Mutating an antibody Fv against a Cellulophaga YegP family protein

The target was a YegP family protein from Cellulophaga: MIKFQIKQGHTYSFKLKSDKGYTLLKSVNFESKEELNQIANNLNNILQERARFERKTNHNGDFTFSLKDENGKILGNSKKYSSEAGMENGIKNLKKTIDFNDYNNTL

The starting Fv (heavy chain H:, light chain L:, each numbered sequentially; target residues take no prefix) was: VH: QVQLQQSGAELVKPGASVKISCKASGVTYTNPLMNWVKQRPGKGLEWIGQINTLNGKTNYNGKFKGKATLTADKSSSTAYMQLSSLSSEDSAVYFCARLEIYVESAVFPYWGQGTSVTVSS VL: DIQMTQTTSSLSASLGDRVTISCRASQDISNYLNWYQQKPDGTVKLLIYYASYLESGVPSRFSGSGSGTDYSLTISNLEQEDIATYFCQQVRTLPLTFGGGTKLEIK

A model of the two together, with the target as the first chain:
Amino acid sequence: MIKFQIKQGHTYSFKLKSDKGYTLLKSVNFESKEELNQIANNLNNILQERARFERKTNHNGDFTFSLKDENGKILGNSKKYSSEAGMENGIKNLKKTIDFNDYNNTL
Amino acid sequence: QVQLQQSGAELVKPGASVKISCKASGVTYTNPLMNWVKQRPGKGLEWIGQINTLNGKTNYNGKFKGKATLTADKSSSTAYMQLSSLSSEDSAVYFCARLEIYVESAVFPYWGQGTSVTVSS
Amino acid sequence: DIQMTQTTSSLSASLGDRVTISCRASQDISNYLNWYQQKPDGTVKLLIYYASYLESGVPSRFSGSGSGTDYSLTISNLEQEDIATYFCQQVRTLPLTFGGGTKLEIK
């Protein structure tokens, strides 16, 4: 499920949520609605490529991933996971979130 | 700019099957959900279902389950709809329509030209 | 399933007229309603989305209004090119459903 947000100051963002409503990914802020729309419509393409996920581990042992466009620009960031397996399951759930047309149920 | 080109008109016998194609061009950075719509003469539009053209996953209107089968060939940017066990009720113009997400709503801003299917004895 | 009803199946009007086309949903669709124009040659064009937002490139003489279950498309200053059939579409829930259409003719 994609949930759009419009903030004061003309910045735009989205969240990708699981079926249970947990946020799997928070987008960066975009300066225009048109840029947000283009990214949202391209998410199915972006999520098909493994190279779009940048996996990270911090010094505390937390696992995160970032979603990138084809040029390496960061589109959004995951929550922290306590294990690599948890993070990989988060990526799997993220792909499921946009497999179906749930877009018309946001906002 | 997105363009959807559909295959030509079909004249078919009752009980046969037909497969309609919809070739997309200009679809880089666009939503991959291809929808199919039925229009009988003098009738409204009926949504048949949709297919994600990247992974082949489908969602059908229950009215068309068992009648329509949606497939896609990612490499050729072409979606297909097969109609089976044709009867006179299947005589219609069939459209493909590509979905886009606007922040406010989902829309069908891109439509194919339509494919006429005539089922006659 | 949400049924969409356009009670007027055909409408005749004169050039320069203001016409209103009605669409009623069988339940609340929370402004998730689009309007389409189908020209006599069969081509289909998006006019209005989210009940009242004008699609880019559509003349401003087209406008949409309504809420809940009752929606309208208004064409002011009717022109020859407006000869078409007009369909509403709900995008609130699957299955997506359309109204029966309203055919507009010029006297």
């Amino acid at each position: 499920m994609i949930k759009f947000q419009i903030k004061q100051g003309h910045t735009y963002s989205f969240k990708l949520k699981s079926d249970k409503g947990y946020t799997l990914l928070k987008s960066v802020n975009f300066e225009s609605k048109e840029e947000l729309n283009q990214i949202a419509n391209n998410l199915n393409n972006i999520l098909q490529e493994r190279a779009r996920f940048e996996r990270k581990t911090n010094h505390n042992g937390d696992f995160t991933f970032s979603l990138k466009d084809e040029n390496g620009k960061i589109l959004g960031n995951s929550k922290k996971y306590s294990s690599e397996a948890g993070m990989e399951n988060g990526i799997k759930n993220l792909k499921k979130t946009i497999d179906f047309n749930d877009y018309n149920n946001t906002l | 700019q997105v363009q959807l080109q559909q295959s030509g008109a079909e004249l078919v016998k009752p009980g046969a099957s037909v497969k309609i194609s919809c070739k997309a061009s200009g679809v880089t950075y666009t939503n991959p959900l291809m929808n199919w719509v039925k229009q009988r003469p003098g009738k409204g539009l009926e949504w048949i279902g949709q297919i994600n053209t990247l992974n082949g996953k489908t969602n059908y209107n229950g009215k068309f389950k068992g009648k329509a089968t949606l497939t896609a060939d990612k490499s050729s940017s072409t979606a297909y709809m097969q109609l089976s066990s044709l009867s006179s009720e299947d005589s219609a113009v069939y459209f493909c329509a590509r979905l886009e997400i606007y922040v406010e709503s989902a829309v069908f801003p891109y439509w194919g030209q339509g494919t006429s299917v005539t089922v006659s004895s | 399933d949400i049924q969409m009803t356009q009670t007027t199946s055909s409408l005749s009007a004169s050039l320069g007229d203001r016409v209103t086309i009605s669409c009623r949903a069988s339940q609340d669709i929370s402004n998730y309603l689009n309007w389409y124009q189908q020209k006599p040659d069969g081509t289909v064009k998006l006019l209005i989305y989210y009940a009242s937002y004008l699609e880019s490139g559509v003349p401003s003489r087209f406008s949409g209004s309504g809420s809940g279950t009752d929606y309208s498309l208004t064409i002011s200053n009717l022109e020859q090119e407006d000869i078409a059939t007009y369909f509403c579409q709900q995008v609130r829930t699957l299955p997506l459903t359309f109204g029966g259409g309203t055919k507009l003719e010029i006297k």

All structures and changes in binding described here were computer predictions, not laboratory measurements.

Round 1. The first mutations were H:asparagine 55 to arginine and H:glutamate 104 to tryptophan. H:Asn55 in CDR-H2 had hydrogen-bonded to the target's Asp99, and H:Glu104 in CDR-H3 had formed a salt bridge with its Lys33. The variant greatly underperformed the starting design in silico and was dropped. It could not be placed reliably on the target, so the lost charge pair was only one possible cause.

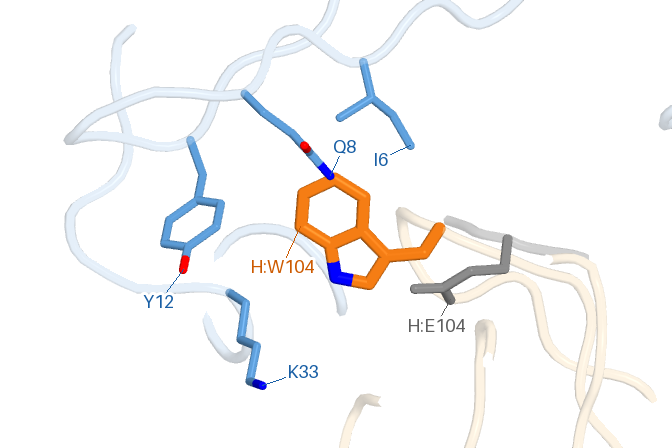
H:glutamate 104 to tryptophan near target Ile6, Gln8, Tyr12 and Lys33, with the old side chain gray, the new one orange and the target blue. Only one of the repeated predictions is pictured each time, with dashes for its possible hydrogen bonds; the text goes by what most predictions agree on, which may be fewer bonds.

Round 2. H:asparagine 31 to leucine came with H:leucine 54 to isoleucine. In CDR-H1, H:Asn31 had hydrogen-bonded to Asn41 through both backbone and side chain, while H:Leu54 had rested against Asn44. In silico, the pair underperformed the starting design, which was retained. No trustworthy arrangement emerged, but leucine's inability to form a side-chain hydrogen bond may have contributed.

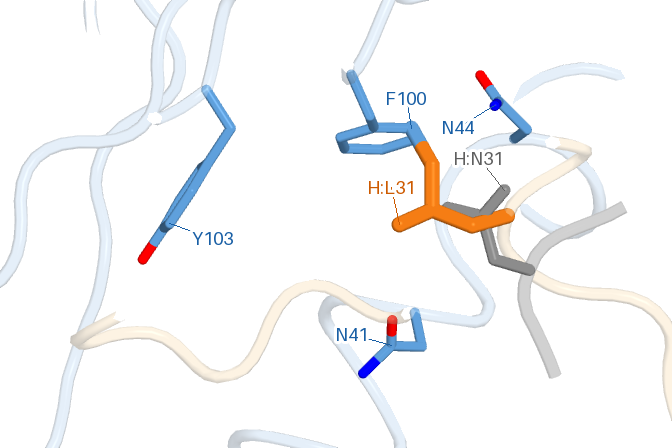
H:asparagine 31 to leucine, with target Asn41, Asn44, Phe100 and Tyr103.

Round 3. CDR-H3 received H:glutamate 100 to histidine and H:alanine 106 to proline. H:Glu100 had packed against and hydrogen-bonded to Asn41, whereas H:Ala106 had lacked a consistent partner. This variant outperformed the start by a wide margin in silico and became the best design so far. H:His100 still lay against Asn41, H:Pro106 met Phe100 and Tyr103, and H:Gln50 gained a hydrogen bond to the Phe100 backbone. Proline may have stiffened the loop while offering those aromatic rings a nonpolar surface, although neither mutation was tested alone here.

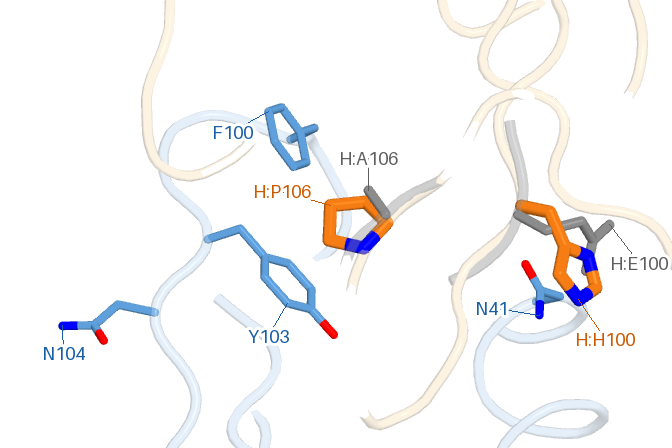
H:alanine 106 to proline and H:glutamate 100 to histidine, with target Asn41, Phe100 and Tyr103.

Round 4. L:tyrosine 32 to isoleucine replaced a CDR-L1 residue that had touched Tyr103 and hydrogen-bonded to the Asn105 backbone. The result was about level with the best design so far in silico, and it was not kept. L:Ile32 made no lasting contact, and the H:Gln50 bond to Phe100 disappeared, suggesting that these interactions added little in this design.

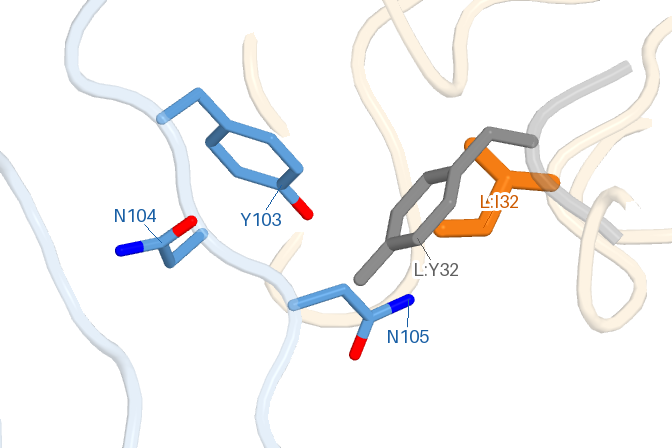
L:tyrosine 32 to isoleucine, with target Tyr103, Asn104 and Asn105.

Round 5. H:lysine 57 to methionine was paired with H:serine 105 to glycine. H:Lys57 in CDR-H2 had formed a salt bridge with Asp99, and H:Ser105 in CDR-H3 had grazed Tyr103. Together they outperformed the best design so far in silico and were carried forward. H:Met57 lay along Lys96 and Thr97, and the H:Gly105 backbone hydrogen-bonded to Tyr103. H:Asn52 and H:Asn55 gained bonds to Thr97, while H:Asn52 and H:Leu54 left Asn44 and H:Gln50 lost its bond to Phe100. A closer fit around Thr97, glycine's backbone freedom, or both may have outweighed the lost salt bridge.

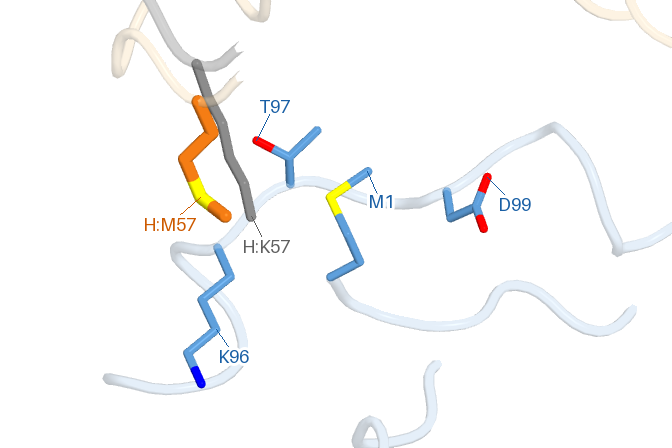
H:lysine 57 to methionine, with target Met1, Lys96, Thr97 and Asp99.

Round 6. The mutations were H:glutamine 50 to asparagine in CDR-H2 and L:tyrosine 53 to isoleucine in CDR-L2. The old residues had only brushed Asn101 and Lys33, respectively. The variant underperformed the best design so far in silico and was set aside. H:Asn50 still brushed Asn101, and L:Ile53 had no regular partner. These small contact changes did not explain the decline.

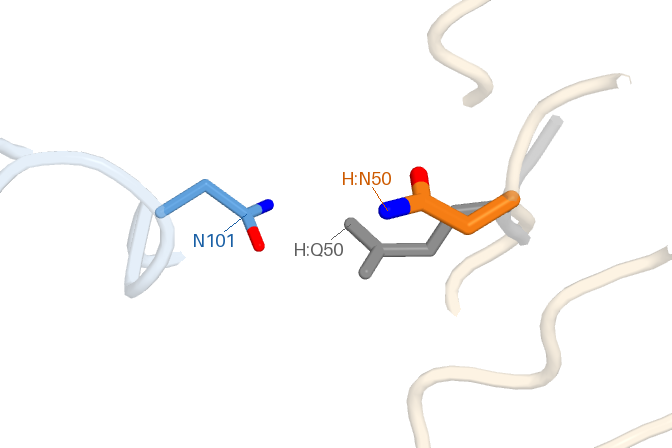
H:glutamine 50 to asparagine, with target Asn101.

Round 7. H:histidine 100 to glutamate accompanied H:isoleucine 101 to phenylalanine in CDR-H3. H:His100 had packed against and hydrogen-bonded to Asn41; H:Ile101 had sat among Ala40, Phe100 and Tyr103, with its backbone bonded to Asn41. In silico, the combination heavily underperformed the best design so far and was discarded. Both positions kept their bonds to Asn41, and H:Phe101 contacted Ala40, Ile98, Asp99 and Phe100. Hydrogen bonds from H:Asn31 to Asn41 and from H:Gly105 to Tyr103 were lost. The added charge or the larger ring could have displaced the loop, but this round alone could not distinguish them.

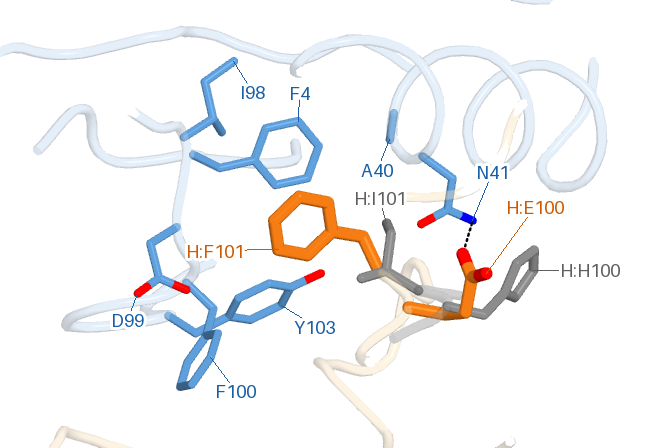
H:isoleucine 101 to phenylalanine and H:histidine 100 to glutamate, with target Ala40, Asn41, Ile98, Asp99 and Phe100.

Round 8. The light chain received L:tyrosine 32 to lysine and L:leucine 96 to valine. L:Tyr32 had leaned on Asn104 and hydrogen-bonded to its backbone, while L:Leu96 in CDR-L3 had skimmed Asn101. The pair underperformed the best design so far by a large margin in silico and was dropped. Its placement was too uncertain to interpret. Since isoleucine had earlier been tolerated in place of L:Tyr32, the new charge or the shorter L:Val96 seemed likelier causes than loss of the ring.

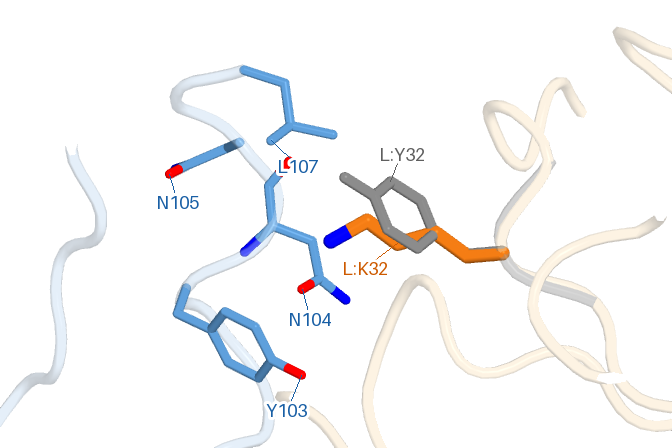
L:tyrosine 32 to lysine, overlaid on the earlier design's pose, with target Tyr103, Asn104, Asn105 and Leu107.

Round 9. L:valine 91 to phenylalanine enlarged a CDR-L3 residue that had scarcely reached Asn104. It roughly matched the best design so far in silico and was not adopted. L:Phe91 packed against Tyr103, and the H:Val103 backbone gained a hydrogen bond to the same residue. There was apparently room for a ring, but the added contacts brought no clear benefit.

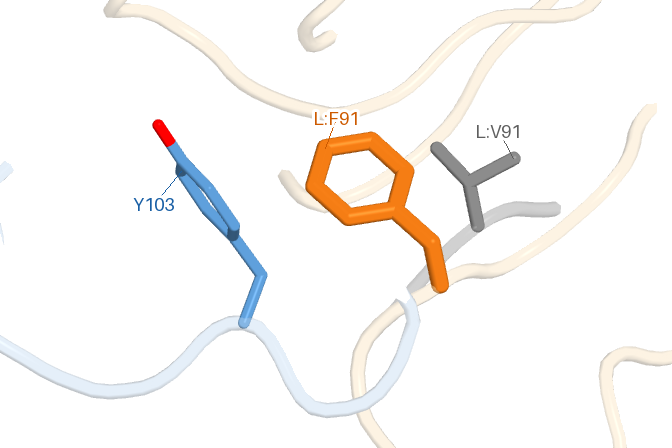
L:valine 91 to phenylalanine, with target Tyr103.

Round 10. H:leucine 33 to glycine was combined with H:glutamate 104 to leucine. H:Leu33 in CDR-H1 had rested on Phe100, and H:Glu104 had held its salt bridge with Lys33. Greatly underperforming the best design so far in silico, the variant was abandoned. No dependable binding arrangement was predicted. As in round 1, removing the acid opposite Lys33 was a plausible cause, but glycine also removed a nonpolar side chain from the interface.

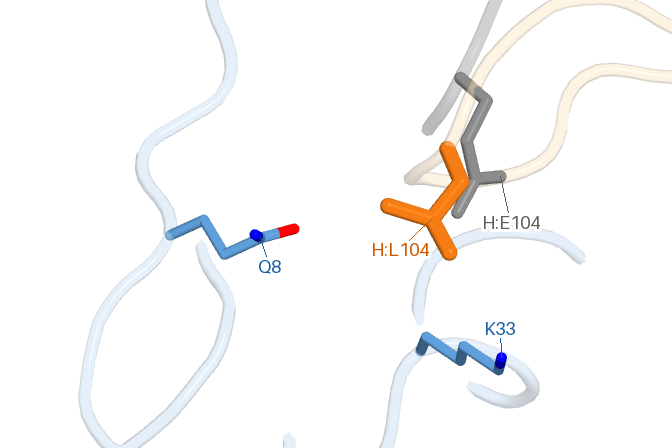
H:glutamate 104 to leucine, with target Gln8 and Lys33.

Round 11. CDR-H1 took H:proline 32 to tyrosine and H:leucine 33 to phenylalanine, at positions that had packed against Asn44 and Phe100, respectively. In silico, this design severely underperformed the best design so far, which stood. H:Tyr32 found no stable contact, and H:Phe33 lay against Thr97 instead. H:Tyr29 lost Glu70, and H:Asn31 lost its backbone bond to Asn41, suggesting that the bulky rings or the missing proline had reshaped the loop.

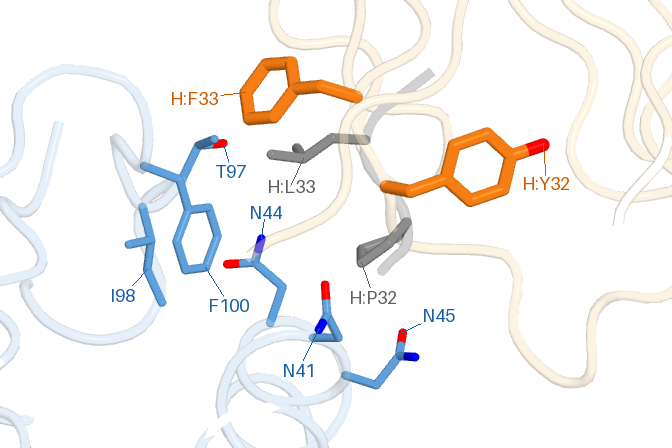
H:leucine 33 to phenylalanine and H:proline 32 to tyrosine, with target Asn41, Asn44, Thr97 and Phe100.

Round 12. H:histidine 100 to glutamate was tried with H:isoleucine 101 to leucine. Both old residues had hydrogen-bonded to Asn41, and H:Ile101 had contacted Ala40, Phe100 and Tyr103. The variant greatly underperformed the best design so far in silico and was not kept. The Asn41 bonds survived, and H:Leu101 met Phe4, Phe100 and Tyr103, so the contacts explained little. Suspicion fell on H:Glu100, which this variant shared with round 7.

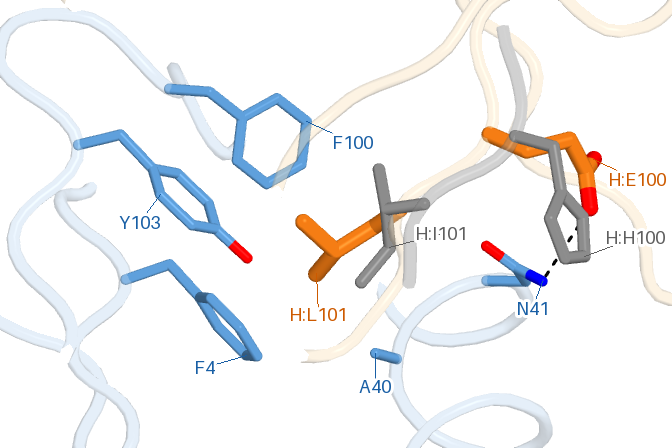
H:isoleucine 101 to leucine and H:histidine 100 to glutamate, with target Phe4, Ala40, Asn41, Phe100 and Tyr103.

Round 13. H:tyrosine 29 to glutamate and H:proline 32 to glutamine altered CDR-H1. H:Tyr29 had packed against Asn42 and Glu70 and hydrogen-bonded to the latter, while H:Pro32 had touched Asn44. By a wide margin, the pair underperformed the best design so far in silico and was discarded. H:Glu29 only grazed Asn42, H:Gln32 had no consistent partner, and contacts elsewhere with Gln48, Phe100 and Tyr103 were lost. Repulsion from Glu70 and a looser loop without proline were both plausible reasons.

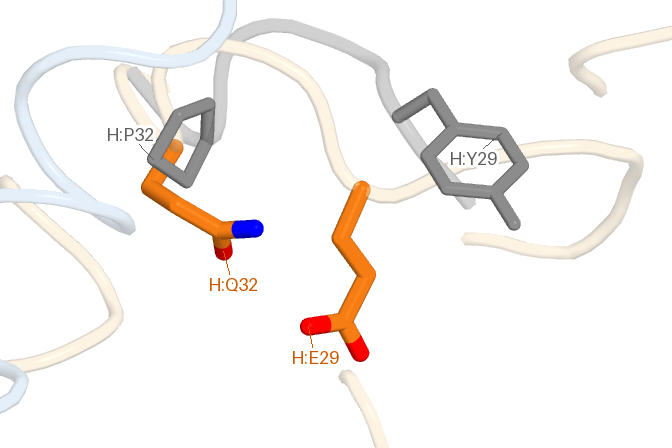
H:tyrosine 29 to glutamate and H:proline 32 to glutamine, with the old binder overlaid on the new pose and no target residue near enough to draw.

Round 14. H:glycine 105 to threonine came with L:arginine 92 to glutamine. The H:Gly105 backbone had hydrogen-bonded to Tyr103, and L:Arg92 in CDR-L3 had lightly touched Asn101, Asn104 and Asn105. The result underperformed the best design so far in silico and was dropped. H:Thr105 merely brushed Tyr103, L:Gln92 skimmed Asn101 and Asp102, and H:Asn31 lost a bond to Asn41. Branched threonine may have disfavored the backbone shape that glycine allowed, though the arginine could also have mattered.

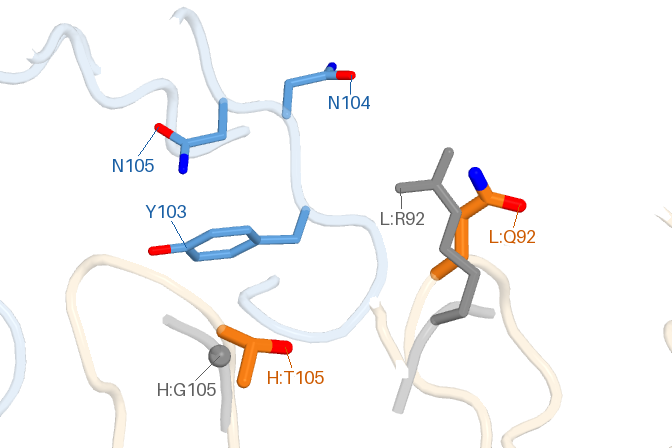
L:arginine 92 to glutamine and H:glycine 105 to threonine, with target Tyr103, Asn104 and Asn105.

Round 15. H:isoleucine 101 to arginine alone replaced the side chain lying among Ala40, Phe100 and Tyr103. In silico it heavily underperformed the best design so far and was rejected. H:Arg101 packed against Phe4, Phe100 and Tyr103, kept the Asn41 bond and added one to the Phe100 backbone. However, H:Tyr102 and H:Gly105 lost their backbone bonds to Tyr103. Burying a charge among aromatic rings probably cost more than the new bond repaid.

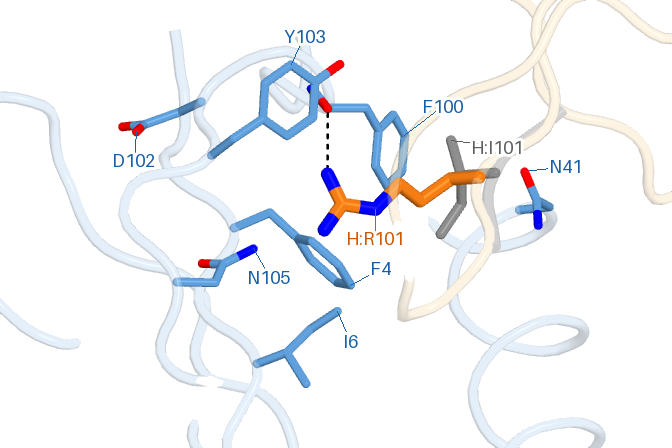
H:isoleucine 101 to arginine, with target Phe4, Asn41, Phe100 and Tyr103.

Round 16. H:isoleucine 101 to phenylalanine alone replaced the same side chain beside Ala40, Phe100 and Tyr103. It outperformed the best design so far in silico and took its place. H:Phe101 preserved those contacts and the Asn41 bond while reaching Phe4 and Ile6 on a target strand. H:Asn59 gained a hydrogen bond to Asp99, H:Val103 replaced H:Tyr102 in bonding to Tyr103, and H:Leu33 left Phe100. The ring probably filled the nonpolar pocket more completely. Round 7 differed only in carrying H:Glu100, which tied that decline to glutamate replacing histidine.

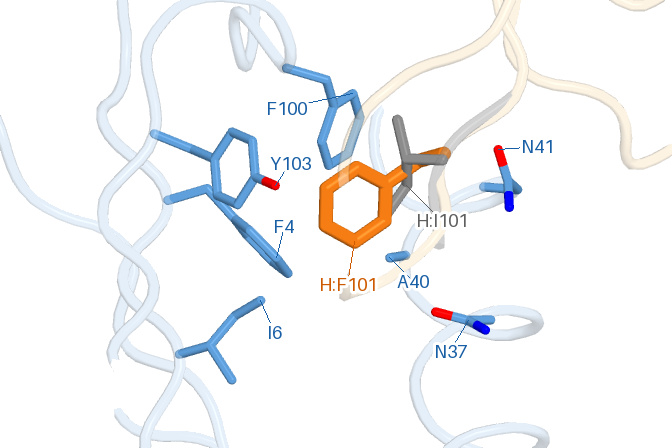
H:isoleucine 101 to phenylalanine, with target Phe4, Ile6, Ala40, Phe100 and Tyr103.

Round 17. H:tyrosine 29 to tryptophan was joined by H:histidine 100 to glycine. H:Tyr29 had packed against and hydrogen-bonded to Glu70, and H:His100 had rested on Asn41. The pair underperformed the best design so far in silico and was left behind. H:Trp29 touched Glu70 without the hydrogen bond, H:Gly100 hardly reached Asn41, and H:Asn31 lost contact with Phe100. Either the missing hydroxyl or the missing histidine ring could have been responsible.

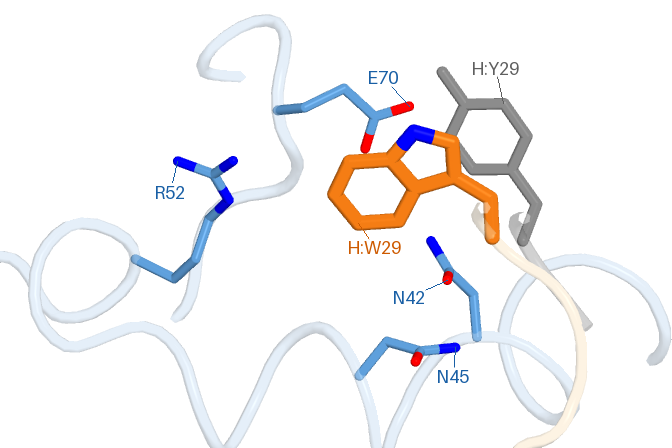
H:tyrosine 29 to tryptophan, with target Asn42, Asn45, Arg52 and Glu70.

Round 18. H:asparagine 52 to leucine changed a CDR-H2 residue that had packed against and hydrogen-bonded to Thr97. In silico, the mutation greatly underperformed the best design so far and was not kept. H:Leu52 still touched Thr97 but lost the bond. Although CDR-H3 gained contacts, H:Asn31 lost a bond to Asn41, and H:Pro32 and H:Leu54 left Asn45. Because leucine is similar in size to asparagine, the polar amide was probably what had helped position this region.

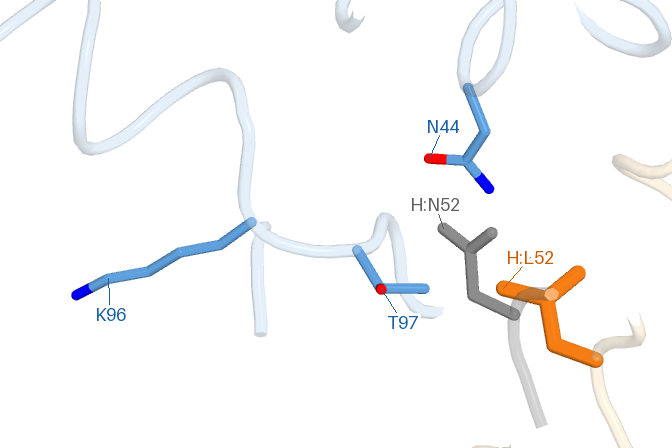
H:asparagine 52 to leucine, with target Asn44, Lys96 and Thr97.

The best design overall came from round 16 and far outperformed the start in silico. It carried H:Met57, H:His100, H:Phe101, H:Gly105 and H:Pro106.

Its sequence was: VH: QVQLQQSGAELVKPGASVKISCKASGVTYTNPLMNWVKQRPGKGLEWIGQINTLNGMTNYNGKFKGKATLTADKSSSTAYMQLSSLSSEDSAVYFCARLHFYVEGPVFPYWGQGTSVTVSS VL: DIQMTQTTSSLSASLGDRVTISCRASQDISNYLNWYQQKPDGTVKLLIYYASYLESGVPSRFSGSGSGTDYSLTISNLEQEDIATYFCQQVRTLPLTFGGGTKLEIK

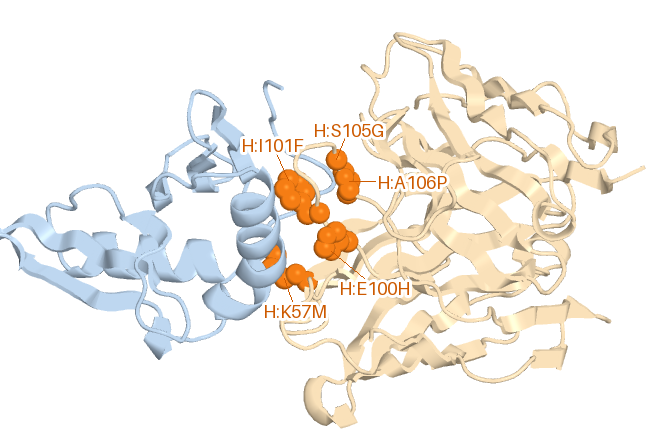
The whole final complex, with the target pale blue, the binder pale orange and side chains that differ from the start as orange spheres.

The predictions favored a nonpolar CDR-H3 core surrounded by well-placed polar groups. The clearest preferences were for aromatic H:Phe101 among target Phe4, Ile6, Ala40, Phe100 and Tyr103, for H:His100 over glutamate beside Asn41, and for the H:Asn52 amide at Thr97. Support for flexible H:Gly105, H:Pro106 against Tyr103 and uncharged H:Met57 along Lys96 and Thr97 came only from paired mutations. So did the case for keeping acidic H:Glu104 opposite Lys33, the H:Tyr29 hydroxyl at Glu70, and polar H:Asn31 and compact H:Pro32 along the helix bearing Asn41. The predictions disfavored a charge in the aromatic pocket, bulky rings replacing H:Pro32 and H:Leu33 together, and nonpolar replacements for the heavy chain's hydrogen-bonding asparagines. None of the light-chain mutations tried brought a gain in predicted binding.